# A minibinder and its target, side chain by side chain

Our target was a bacterial CENP-V/GFA domain-containing protein.

Target sequence: MPYTGSCHCSAVTFTVAADAPTEAMSCNCSHCRRKGFLLTFVPADQFTLDSGADKLTDYQFYKHKITHQFCTVCGCQAFAQGKGPDGSTMQAINLRCVPSVDLDALSIKKVDGASF

Starting binder: GGGDDYASPEDLEILKEVVKAMFSKKKPSPKYKKKEVRVSKKLVEKIIEAISDESKFIRRVISHVLRQLRGKVLEASTIYYYLMMYFMIYGHD

Modelled complex:
């Protein structure tokens, strides 16, 4: 069953053609620790941006391979994108932006990204 | 022994599944998600051997990540996320 999400103000909306996850990755790198992201990764062919393409701004840092995308109205980052092992695009979904996900029920997997 | 020079068959099976899941862009099977893997020197060596026919880039990234995790006991899903993050940060076309 697909799931949907949005930034806080709903200017940016998206759909993922997959079941809502029961796990999330939490990373301690400088960006993720400030934003509190709870992430899942999906292939780009499962991801659809439904609205708000003109309300997104990009942010990159470090190796400049991951594109973090923020709503220009409310500042919320609903997703980011990068390349997977085969060079195809992968989306990192901020599960805090997916209302159907019970955040307290997620199994959190901690990654020491600060050591990357 | 059970130390750095040992790789249990179960740990090897689980880590091979993690690597396969990464390439298929799917999460590891639920059966392995919560299974813990001792990332020993021997286990890393066996995985590197098992991916010998992959591209040079793929072999370098997987080897680098697993060597950084060496000595840890981690859930299969956590290892999957380490690998995925590294590929996204360092990935090339």
């Amino acid at each position: 069953m697909p799931y949907t999400g949005s930034c806080h103000c709903s200017a940016v909306t998206f759909t993922v053609a997959a079941d809502a996850p029961t796990e999330a990755m939490s990373c301690n790198c400088s960006h993720c620790r400030r934003k509190g992201f709870l992430l899942t990764f999906v292939p780009a062919d499962q991801f659809t941006l439904d609205s708000g393409a003109d309300k997104l701004t990009d942010y990159q840092f470090y190796k400049h391979k991951i594109t973090h995308q923020f709503c220009t109205v409310c500042g919320c980052q609903a997703f980011a994108q990068g390349k997977g092992p085969d060079g195809s695009t992968m989306q990192a979904i901020n599960l805090r932006c997916v209302p159907s996900v019970d955040l307290d029920a997620l199994s959190i997997k901690k990654v020491d990204g600060a050591s990357f | 022994g059970g130390g750095d020079d040992y790789a249990s068959p179960e740990d090897l099976e689980i880590l091979k599944e993690v690597v396969k899941a990464m390439f298929s862009k799917k999460k590891p099977s639920p059966k392995y998600k919560k299974k813990e893997v001792r990332v020993s020197k021997k286990l890393v060596e066996k995985i590197i051997e098992a991916i010998s026919d992959e591209s040079k880039f793929i072999r370098r990234v997987i080897s680098h990540v697993l060597r950084q995790l060496r000595g840890k006991v981690l859930e299969a899903s956590t290892i999957y996320y380490y690998l995925m993050m590294y590929f996204m940060i360092y990935g090339h076309d």

Every structure and binding outcome here came from computation rather than measurement.

## A binder loop and helix 4

We began with K25L, which was predicted to leave binding about where it started. In a binder loop, K25 had made a salt bridge to target D86 and a hydrogen bond to S88. Leucine gave those up but added target P85 to its contacts with P43 and M90, perhaps an even trade.

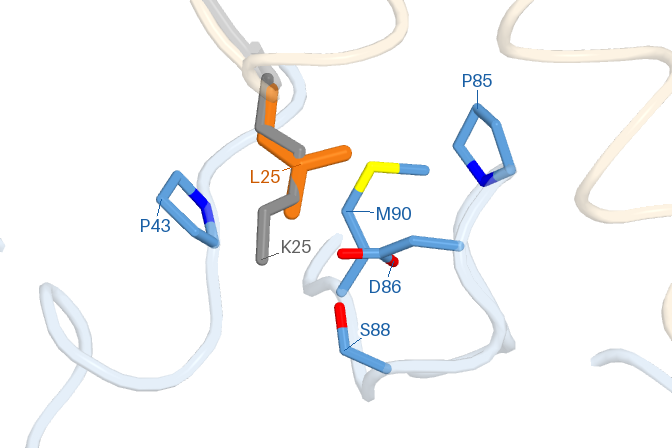
K25L beside target P85, D86 and S88, with the old side chain gray, the new one orange and target residues blue. Here and below, any dashes link polar atoms that lie close in one sampled model; the text goes by what most predictions agree on, which may be fewer bonds.

For the Q68K+Y81F variant, binding probably improved. On binder helix 3, Q68 had only grazed target S115, whereas lysine lay against target F116, as did binder L69. On helix 4, F81 lost the tyrosine's hydrogen bond to target E23 but packed against E23 and A24. Either mutation could have helped, and the pair became our parent sequence.

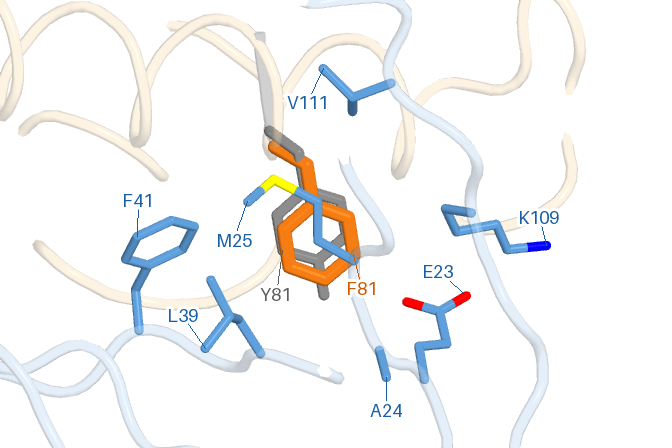
Y81F among target E23, A24, M25, F41 and K109.

Next came M84V+Y90Q; relative to the parent sequence, predicted binding held steady. On helix 4, the shorter valine kept target F41 but no longer reached M90, while glutamine rested on target K63 as tyrosine had. As with every tie, neither mutation was kept.

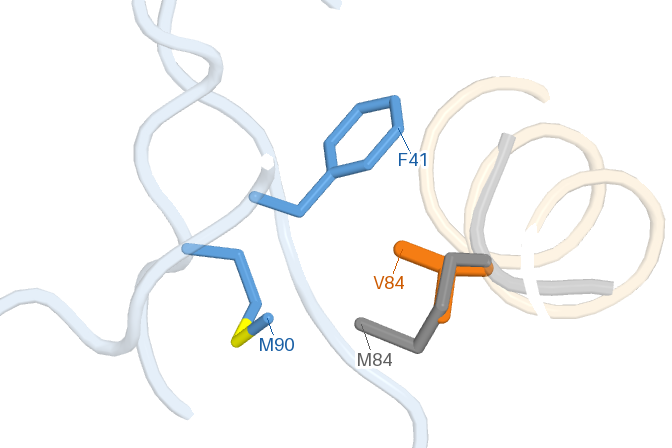
M84V beside target F41 and M90.

Consider Y86E+Y90Q, which tended to leave modelled binding alone. Glutamate at binder position 86 nearly lost touch with target F116, and Q90 again met target K63. Apparently neither helix 4 ring was essential.

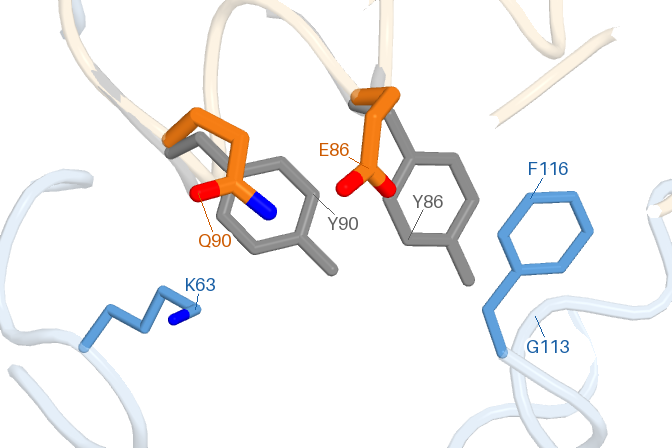
Y86E+Y90Q near target K63, G113 and F116.

## Around target F116 and Y62

The Y82K+I89T variant was predicted to lower affinity sharply. On helix 4, Y82 had lain against target V111, D112 and F116 and hydrogen-bonded to the D112 backbone; lysine retained only V111. Farther along that helix, T89 kept target Y62 and added F116. The missing tyrosine was a plausible cause, though this step did not isolate it.

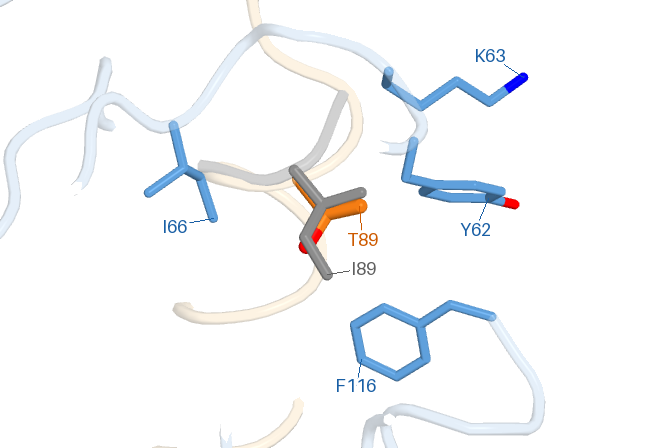
I89T among target Y62, K63, I66 and F116.

L69F+Y82R probably impaired binding severely. On helix 3, F69 lost leucine's contact with target F116 and found no lasting replacement. Binder R82 kept target V111, F116 and the D112 backbone bond, and even added a hydrogen bond to S115. Perhaps those bonds could not replace an aromatic ring, or perhaps F69 did the damage.

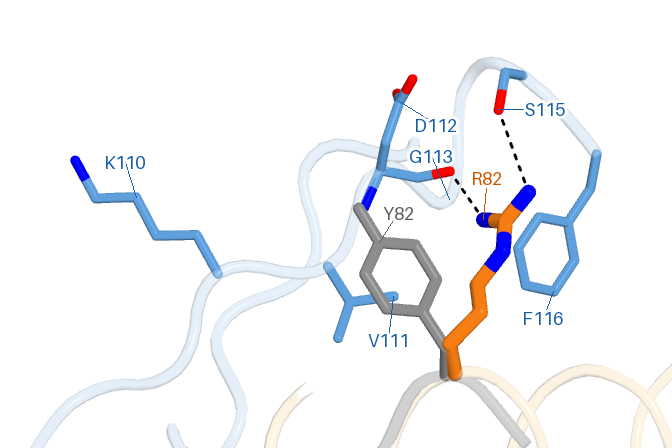
Y82R beside target V111, D112, S115 and F116.

Against the parent sequence, K68V+I89D was predicted to make a far poorer binder. Binder K68 had touched target F116, and binder I89 had touched target Y62, but the variant could not be placed reliably, so its contacts were unknown. One possible cost was putting a charged aspartate into largely hydrophobic surroundings.

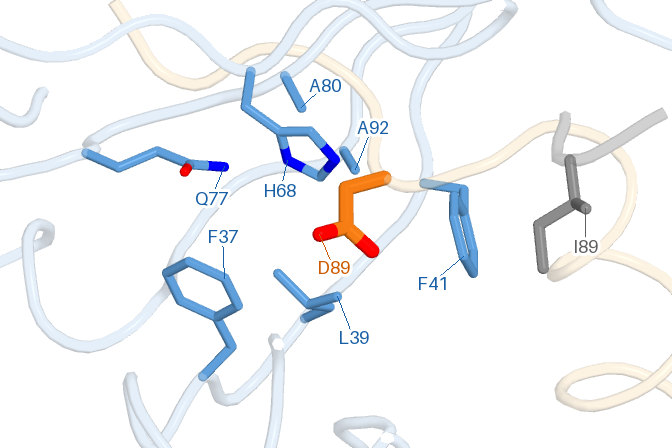
I89D laid onto the earlier design's pose, with target F37, L39, F41 and H68.

For Y86M+G91S, binding probably stayed much the same. Methionine took over the tyrosine's contact with target F116, while serine, in the loop after helix 4, only brushed target K65 and K83, as glycine had. Elsewhere, binder H64 gained target F116 and binder L69 lost it.

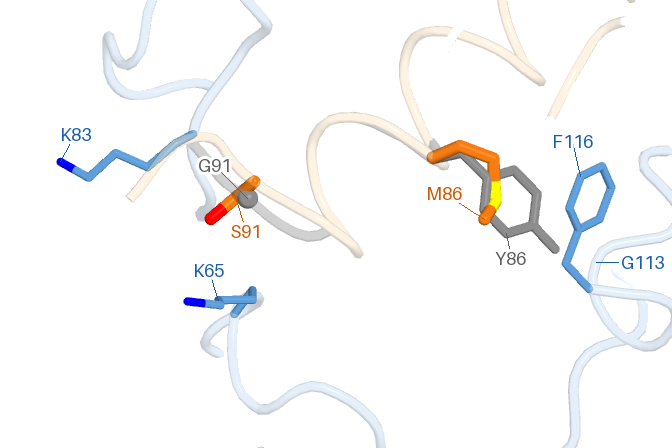
Y86M+G91S near target K65, K83 and F116.

Then came I89V; computed binding remained level with the parent sequence. Valine still met target Y62, suggesting that a slightly smaller branched hydrophobic side chain could do isoleucine's job.

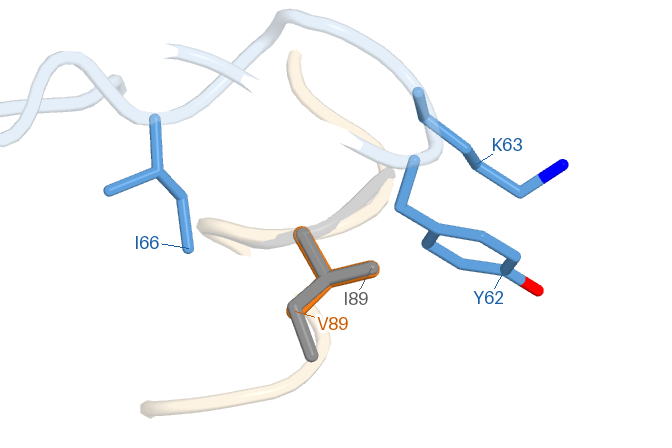
I89V beside target Y62, K63 and I66.

## Across the target's strands

Take Y82M+M88Y, which greatly worsened modelled binding. Binder M82 kept target V111 and F116 but lost D112, including the backbone bond. On helix 4, Y88 retained methionine's partners, reached target M90 and A92, and hydrogen-bonded to the target backbone at A80 and Q81. Those additions did not rescue the design, perhaps because Y82 was gone or because the new ring crowded its site.

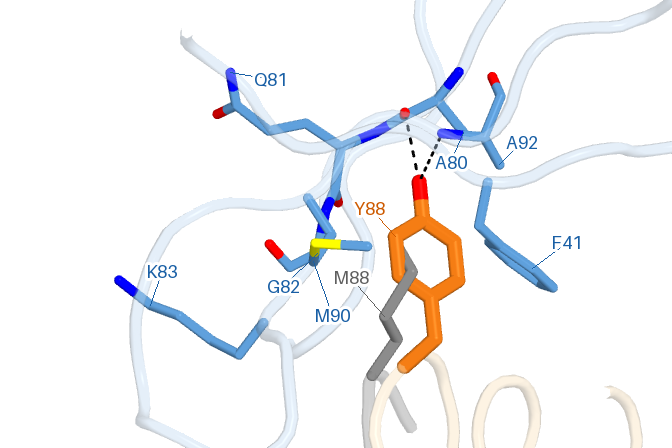
M88Y among target F41, A80, Q81, M90 and A92.

M85A+G91D came out with much lower predicted affinity. On helix 4, M85 had reached target M25, C27 and V111; alanine touched M25 and F41. Binder D91 gained a salt bridge to target K63, while binder K68 and L69 both lost target F116. Shortening the methionine may have left a hollow, although aspartate could also have strained the loop.

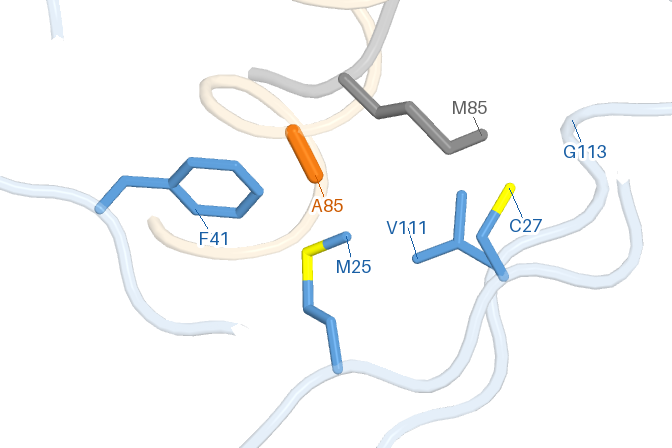
M85A among target M25, C27, F41 and V111.

K33S+F81Y probably made little difference to binding. In a binder loop, K33 had leaned on target E23, which serine hardly reached. The restored binder Y81 regained its hydrogen bond to E23 and let go of target A24. Either ring therefore seemed acceptable at position 81.

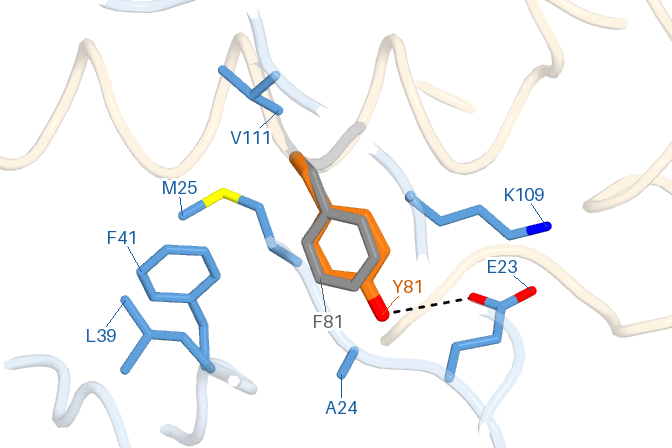
F81Y among target E23, A24, M25, F41 and K109.

Against the parent sequence, F23L+K33S was predicted to give a better binder. On helix 1, leucine kept phenylalanine's contact with target P85, and this time binder S33 hydrogen-bonded to target E23. Binder K25 also packed against target D86, and binder K27 bonded to the target F41 backbone. Neither mutation was tested alone, and both entered the parent sequence.

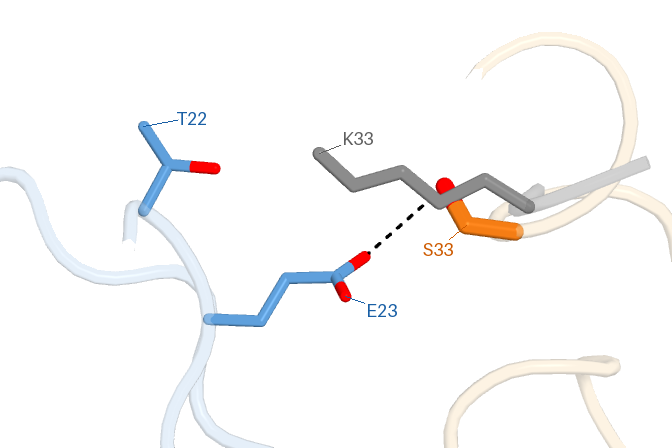
K33S beside target T22 and E23.

For M88E+G91D, binding probably deteriorated. Binder E88 kept target F41, I66 and G82 but lost Q81, while binder D91 formed a salt bridge with target K65. Pulling a carboxylate out of water to face hydrophobic side chains may have cost more than that bridge returned.

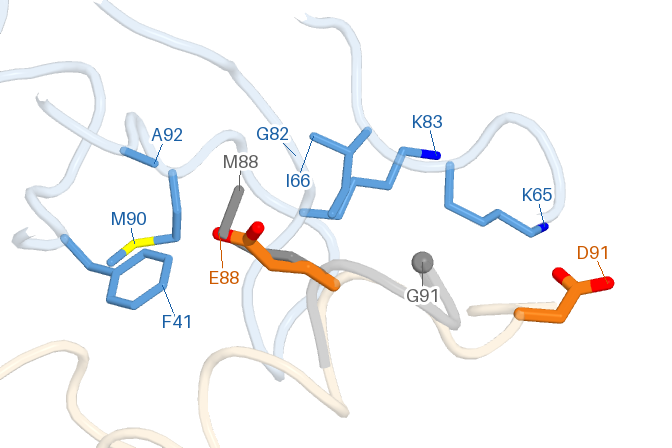
M88E+G91D near target F41, K65, I66 and G82.

## Helices 3 and 4 at target F116

Then we had Y86M alone; relative to the parent sequence, predicted binding improved, and the mutation was kept. Methionine lay against target F116, as tyrosine had. Binder H64 joined it there, binder K68 bonded to the target S115 backbone, and binder M88 reached target M90, though binder S33 lost its bond to target E23. A flexible side chain may have let its neighbours settle. Recall that Y86M had only tied alongside G91S in an earlier parent sequence, so its benefit seemed to depend on context.

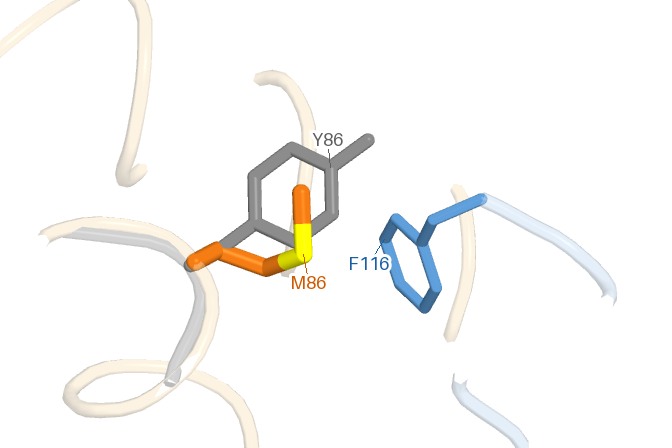
Y86M beside target F116.

Consider V65F, which made computed binding far worse. On helix 3, both valine and phenylalanine touched target F116, but binder H64 now lost that partner and binder M85 lost target V111. The bulky ring may have pushed the surrounding packing apart.

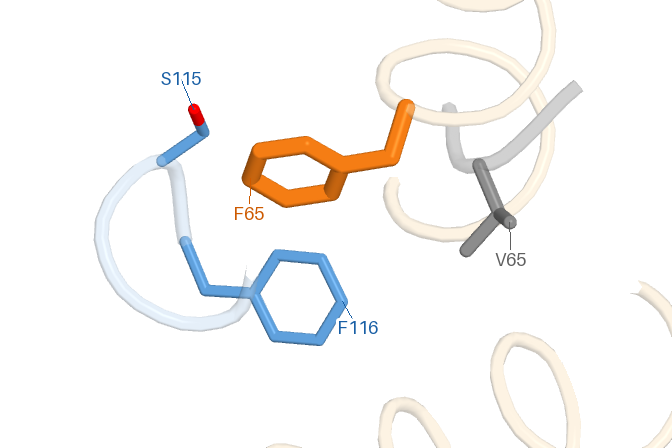
V65F beside target S115 and F116.

## The interface as a whole

The best design carried F23L+K33S+Q68K+Y81F+Y86M. It was predicted to bind far better than the start, with a confidently modelled interface.

Final binder: GGGDDYASPEDLEILKEVVKAMLSKKKPSPKYSKKEVRVSKKLVEKIIEAISDESKFIRRVISHVLRKLRGKVLEASTIYFYLMMMFMIYGHD

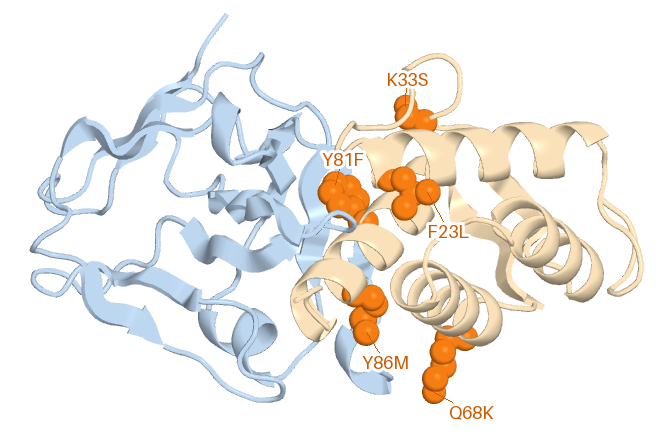
The final complex, with the target pale blue, the binder pale orange and side chains that differ from the start as orange spheres.

So what did this target want? The predictions favored a largely hydrophobic face on binder helix 4. That meant an aromatic ring at 81 over target M25 and F41, tyrosine at 82 to combine packing with a bond to the target D112 backbone, methionines at 85 and 88 against the target's strands, and isoleucine or valine at 89 beside target Y62.

Around target F116, they favored a compact valine at binder position 65, lysine at 68 and, in the final context, methionine at 86. Binder M22, L23 and F87 covered target P85, while binder positions 25, 84 and 90 tolerated the substitutions tried.

The predictions argued against bulk at binder position 65. They also disfavored variants that replaced Y82, cut M85 down to alanine or put an acid at 88 or 89, although each of those warnings came from paired mutations. In those variants, new hydrogen bonds and salt bridges never made up for what was lost.